# A nanobody against a phage tail assembly chaperone

A glutamate on one of the target's helices stands out at this site, where the starting nanobody's CDR2 loop surrounds it with hydrogen bonds and a salt bridge. The target is the phage tail assembly chaperone protein (E, or 41 or 14) from Insolitispirillum peregrinum, and the sequence may cover just one domain. All structures and outcomes here come from computed predictions, not from measurements.

Target sequence: MNDDSSQAMSSADPSLYAVSLGSPVHLNGATYHTLHLRPPTVGDQLDAVKPGMSNAEAELALITRLTGVPLEVIRQLLLTDYHRLQEILLGFFSRTPGTSAGT

Starting nanobody: QVQLQESGGGLVQAGGSLRLSCAASRSISEFHAMNWYRQPPGMQRELVATITISGRTNYADSVKGRFTISRDRARNTVYLQMNSLKPEDTGVYYCNAVELLVALGKLRDYWGQGTQVTVSS

Numbering is sequential along each chain and follows no antibody scheme. Each mutant is built on the working design, the best so far, and replaces it only if predicted to be better.

## 1. I53L

Binder I53, in CDR2, packs against the target's helical residues H83, Q86 and E87. Applied to this binder, I53L is predicted to be detrimental to binding.

Leucine keeps H83 and Q86 but loses E87, although binder S54 gains a backbone hydrogen bond to that glutamate. The two side chains are isomers, so shape is the likely difference.

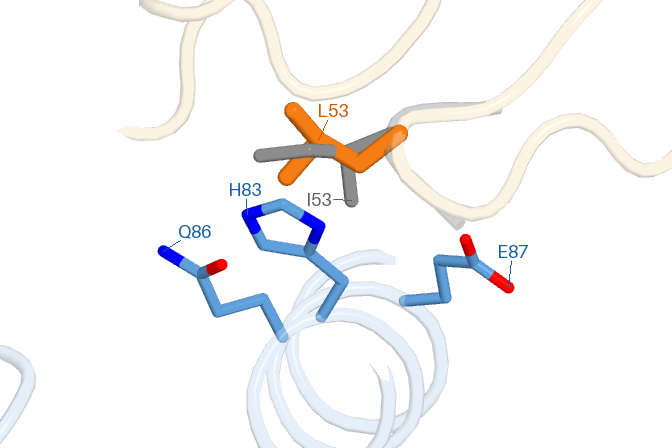
I53L beside target H83, Q86 and E87, with the old side chain gray, the new one orange and target residues blue. These views use one predicted model apiece and draw its polar contacts as dashes; the text follows the consensus of the predictions, so the two can differ.

## 2. K106T

Binder K106, in CDR3, has no steady contact with the target. Introducing K106T leaves predicted affinity about unchanged.

Threonine only grazes target F93, suggesting that the lysine's charge contributes little.

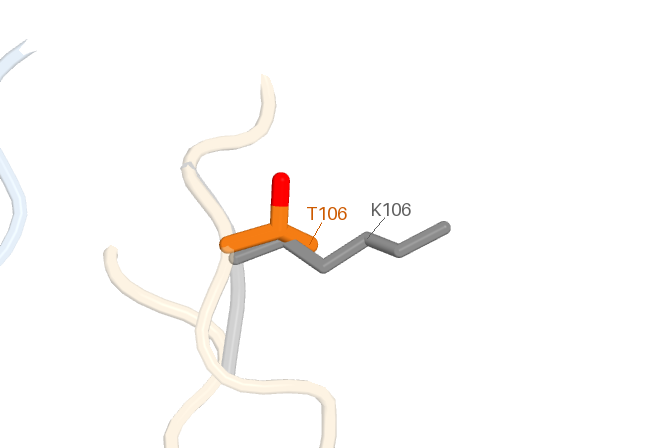
K106T, with no target residue close enough to draw.

## 3. V102F

Binder V102, in CDR3, packs against target A58, E59 and L62 and makes backbone hydrogen bonds to Q45 and N55. The V102F mutant is predicted to perform worse than the working design.

Phenylalanine keeps these contacts and also reaches target L89 and F93. Touching more is not necessarily fitting better, and the ring may crowd a space suited to valine.

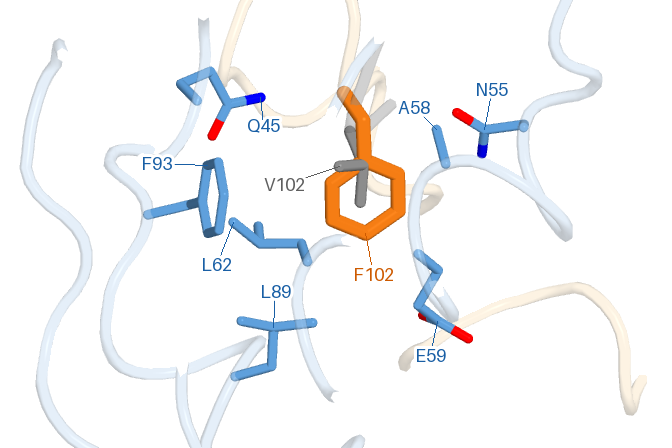
V102F among target Q45, N55, A58, E59, L62, L89 and F93.

## 4. I53H, L107W and R108D

Binder I53 rests on target H83, Q86 and E87. In CDR3, L107 lies against target F93 and R95, while R108 has no steady partner. Placed in the working design, these swaps shift predicted binding sharply for the worse.

The mutant cannot be placed on the target with confidence, so its contacts offer no explanation. Putting rings at two packing positions may be disruptive, but the charge reversal could also matter.

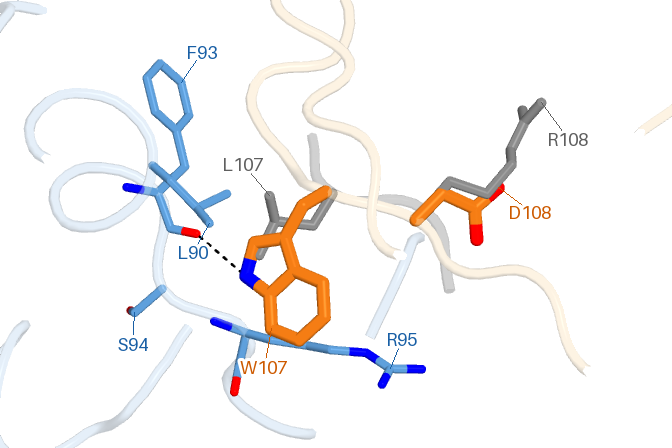
L107W and R108D, with target L90, F93, S94 and R95.

## 5. I53P, S54Q and L104D

Beside binder I53 and its helix contacts, S54 packs on target H83, R84 and E87 and hydrogen-bonds to E87. Binder L104, in CDR3, skims target Q45. Together, the swaps are predicted to be highly detrimental to binding.

Proline retains only H83. Glutamine keeps H83 and R84 but trades E87 for a hydrogen bond to the backbone of target T80. Aspartate still skims Q45, to which binder A103 gains a backbone hydrogen bond. A looser CDR2 grip is a plausible cause, though no swap is isolated.

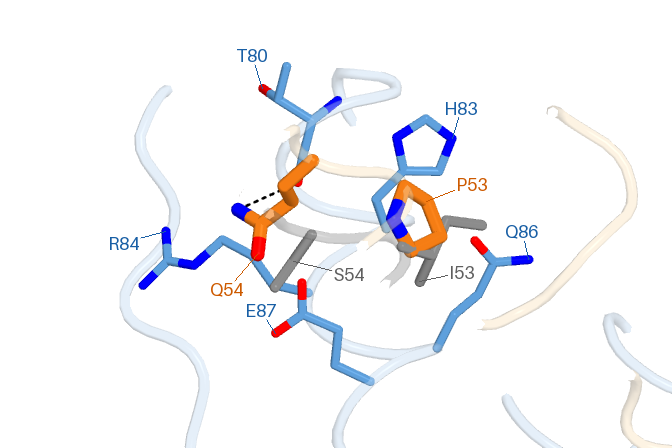
S54Q and I53P beside target T80, H83, R84, Q86 and E87.

## 6. K106V

Binder K106 lacks a lasting target partner. Introducing K106V leaves expected affinity much the same.

Valine finds no partner either. Elsewhere, binder H32 gains packing on target E59 and binder A103 a backbone hydrogen bond to target Q45, without evident benefit.

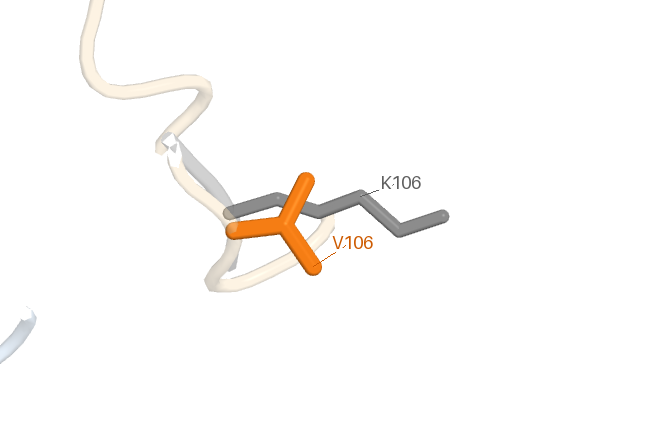
K106V, with no target residue near enough to show.

## 7. I53T

This swap replaces the binder isoleucine lying across target H83, Q86 and E87. The I53T mutant is predicted to perform far worse than the working design.

Threonine touches only H83, and a new backbone hydrogen bond from binder A103 to target N55 does not compensate. Threonine branches like isoleucine but is shorter and polar. Taken with I53L, this suggests that the position needs both isoleucine's shape and its nonpolar reach.

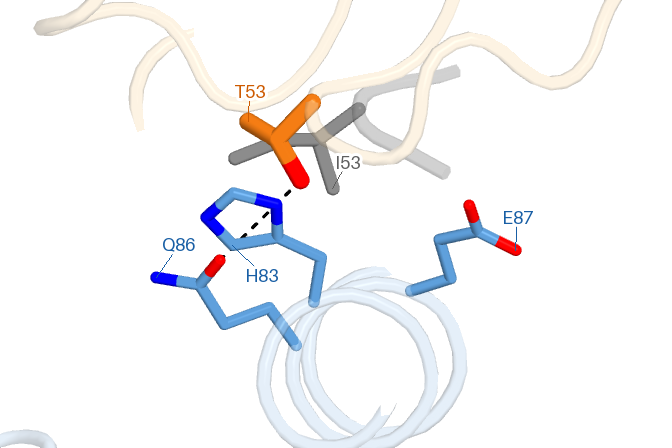
I53T beside target H83, Q86 and E87.

## 8. L101I, A103T and L107I

In CDR3, binder L101 brushes target N55, A103 lightly touches Q45, V49, N55 and A58, and L107 packs on F93 and R95. These swaps shift predicted binding favorably, and all three enter the working design.

I101 still only brushes N55. T103 packs on target V49 and makes a backbone hydrogen bond to N55. I107 leaves R95 to sit against target L90, F93 and S94, and binder V98 also gains L90. Better coverage of the hydrophobic surface at L90 and V49 may explain the gain, but the credit belongs to the group.

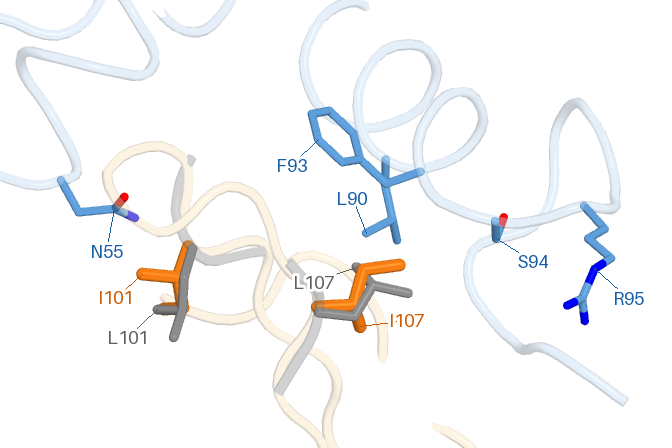
L107I and L101I, with target N55, L90, F93, S94 and R95.

## 9. T52F

Binder T52, in CDR2, packs on target E87 and hydrogen-bonds to it. Applied to this binder, T52F is predicted to be beneficial, and it is carried forward.

The pose shifts, and phenylalanine gives up the hydrogen bond while packing on both E87 and target L90. Covering that leucine probably outweighs the lost bond, especially as binder S54 and R56 still give the glutamate polar partners.

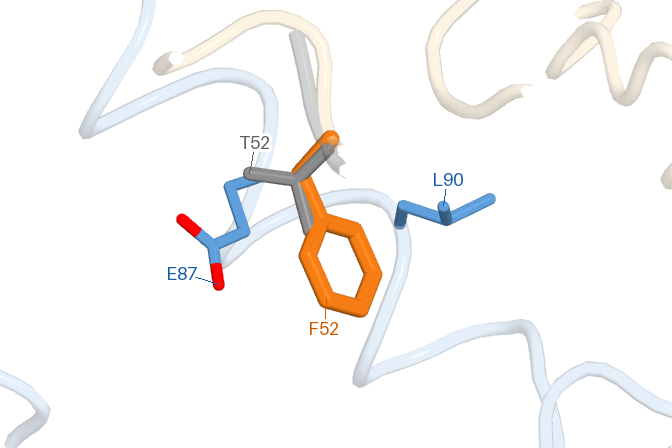
T52F beside target E87 and L90.

## 10. S54N, T103M and G105R

Binder S54 packs on target H83, R84 and E87, hydrogen-bonding to the last. Binder T103 holds target V49 and N55, and G105, in CDR3, grazes Q45 and F93. Introducing these swaps greatly decreases predicted affinity.

Asparagine preserves the serine's contacts. Methionine packs on V49 and target A58, but the backbone bond to N55 disappears, while arginine settles against Q45. Losing that bond or glycine's flexibility could unsettle CDR3, though the effects cannot be separated.

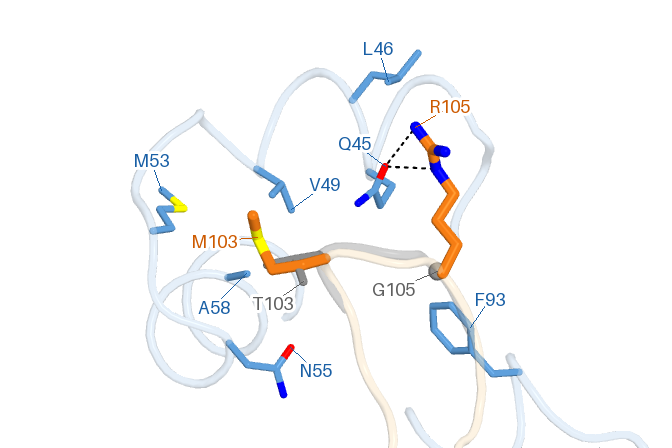
T103M and G105R among target Q45, L46, V49, M53, N55, A58 and F93.

## 11. E99K

Binder E99, in CDR3, makes no sustained target contact. The E99K mutant is predicted to perform on par with the working design.

Lysine only just reaches target N55. Reversing the charge probably matters little because neither side chain is much engaged.

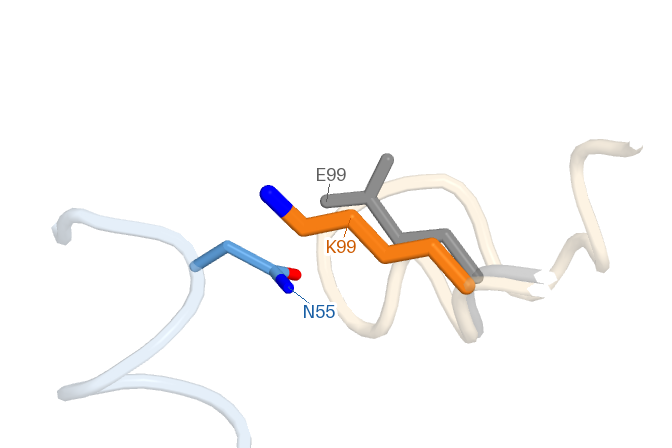
E99K near target N55.

## 12. L100F, I101Y and D109L

In CDR3, binder L100 packs on target L89, L90 and F93 and makes a backbone hydrogen bond to N55. Binder I101 brushes N55, and D109 has no steady partner. These swaps move predicted binding strongly in the unfavorable direction.

Phenylalanine keeps N55, L89 and F93 but loses L90, while the tyrosine and leucine add no contacts. The ring may fit this hydrophobic patch poorly, although the other swaps could alter the loop itself.

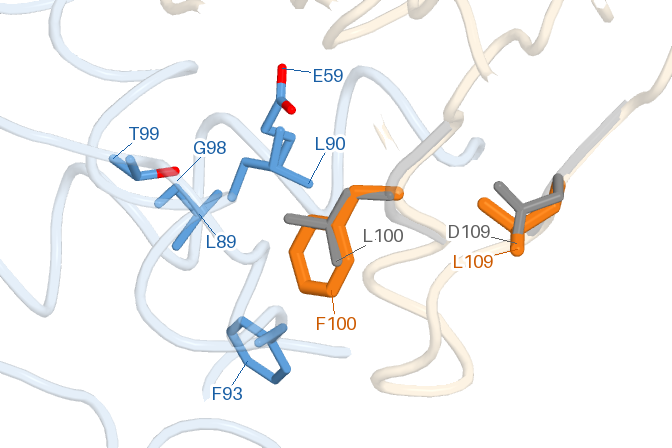
L100F and D109L, with target E59, L89, L90, F93, G98 and T99.

## 13. R56F, L104M and I107D

Binder R56, in CDR2, packs on target E87 and forms a salt bridge with it. Binder L104 skims target Q45, and I107 covers L90, F93 and S94. This combination is predicted to be severely detrimental to binding.

No reliable pose emerges. Removing a salt bridge and placing a charge beside a hydrophobic patch are both plausible causes, but neither is tested alone.

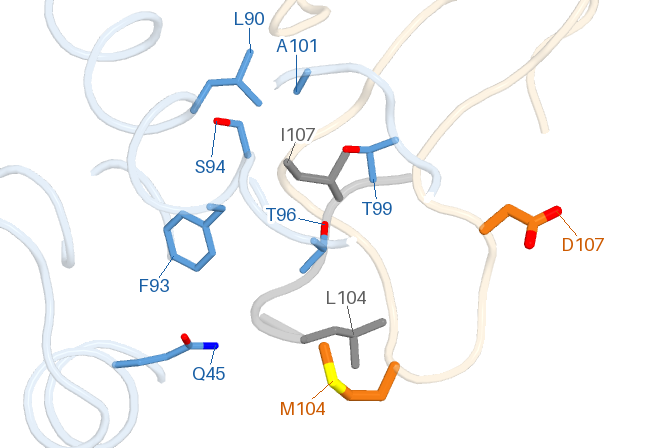
I107D and L104M, laid onto the earlier design's pose, with target Q45, L90, F93 and S94 among the residues drawn.

## 14. S54N, G105E and I107Q

Binder S54 engages target H83, R84 and E87, G105 grazes Q45 and F93, and I107 packs on L90, F93 and S94. Introducing these swaps steeply lowers predicted affinity.

The pose shifts. Asparagine again keeps the serine's contacts and glutamate packs on Q45, but glutamine exchanges the packing at 107 for a hydrogen bond to S94. Binder T103 also loses target V49. Lost nonpolar contact is a likely contributor. However, this mutant and mutant 10 both carry S54N and replace G105, so those changes remain suspect.

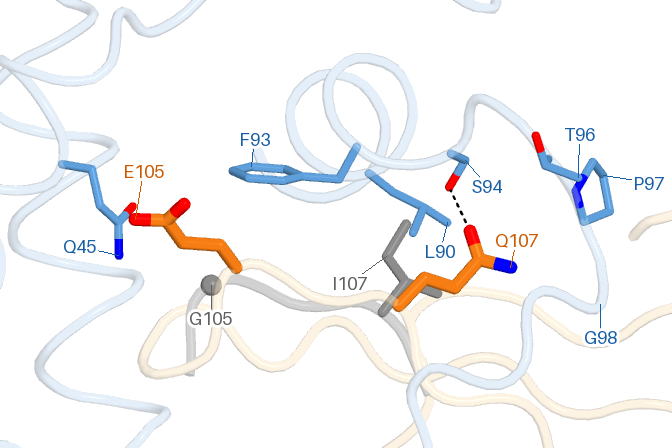
I107Q and G105E, with the old binder laid onto the new pose, near target Q45, L90, F93 and S94.

## 15. I53Q

In the current working design, binder I53 packs on target H83 and Q86. The I53Q mutant is predicted to perform worse than that design.

Glutamine keeps only H83, and the pose moves. Binder S54 loses its packing on target R84, and binder T103 its packing on V49. Isoleucine's nonpolar shape may therefore help seat the whole nanobody.

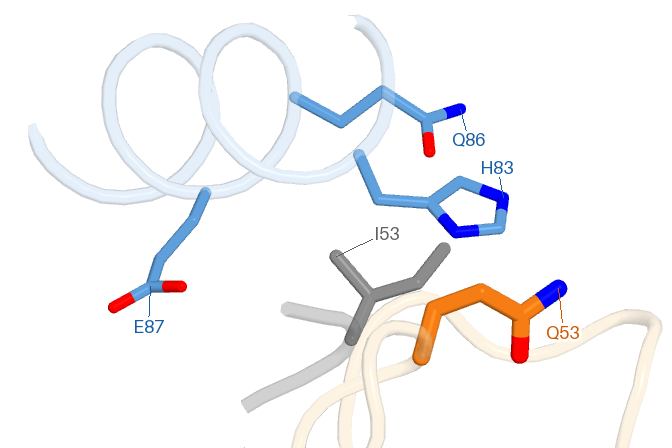
I53Q beside target H83, Q86 and E87.

## 16. K106R

Binder K106 still has no consistent target contact. K106R, placed in the working design, leaves predicted binding about where it was.

Arginine is equally unengaged. As with threonine and valine, this position seems to lie outside the useful interface.

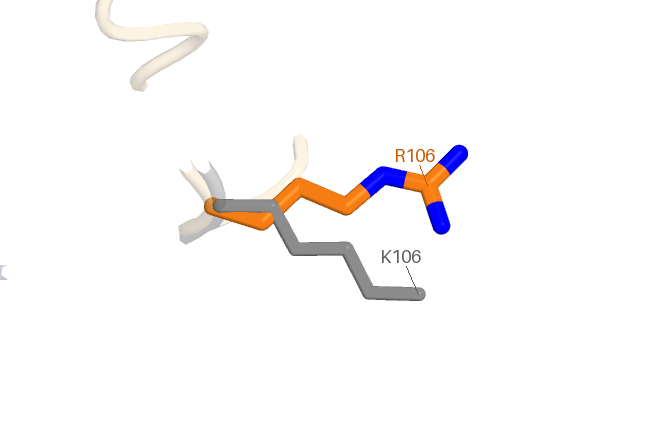
K106R, with no target residue within drawing range.

## 17. T103L

Binder T103 packs on target V49 and makes a backbone hydrogen bond to N55. Applied to this binder, T103L is predicted to be roughly neutral, so threonine stays.

Leucine keeps the bond and exchanges V49 for target M53, S54, N55 and A58. The new packing may simply balance the old.

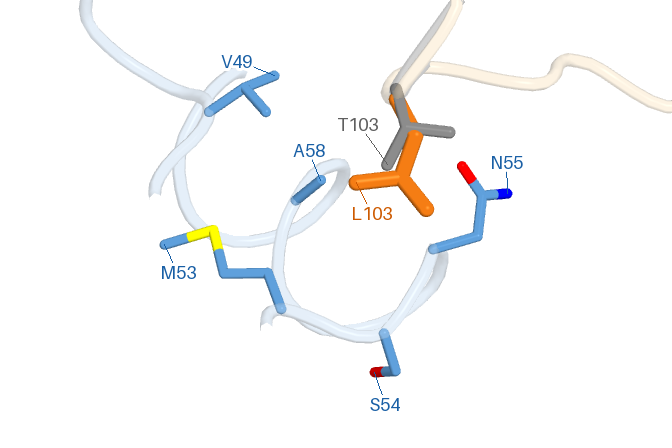
T103L among target V49, M53, S54, N55 and A58.

## What this target wants

The best design is mutant 9, which carries T52F, L101I, A103T and L107I. It is predicted to bind better than the start, with a confidently modelled interface.

Final nanobody: QVQLQESGGGLVQAGGSLRLSCAASRSISEFHAMNWYRQPPGMQRELVATIFISGRTNYADSVKGRFTISRDRARNTVYLQMNSLKPEDTGVYYCNAVELIVTLGKIRDYWGQGTQVTVSS

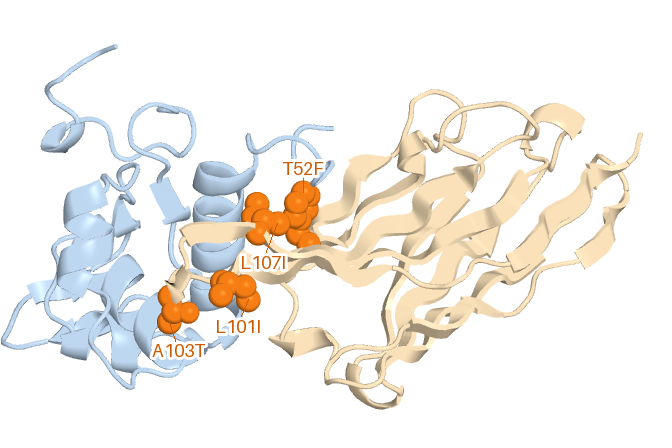
The final complex, with the target pale blue, the binder pale orange and side chains that differ from the start as orange spheres.

The predictions favor nonpolar coverage of target L89, L90 and F93, shared among binder F52, L100 and I107. Of these, only phenylalanine at 52 has support from an isolated swap. They also favor isoleucine at binder 53, against target H83 and Q86, and compact valine at 102, against A58, E59 and L62.

Polar contacts frame this packing. Binder S54 and R56 hold target E87, and binder H32 hydrogen-bonds to target E59, although none of these is varied alone. Binder 100, 102 and 103 make backbone hydrogen bonds to target N55, with threonine or leucine both acceptable at 103. Binder 99 and 106 tolerate the swaps tried but show no gain.

The predictions argue against leucine, threonine or glutamine at binder 53 and phenylalanine at 102. More tentatively, because the evidence comes from combined swaps, they discourage a polar or very bulky residue at 107, a ring at 100, and replacing S54, R56 or G105.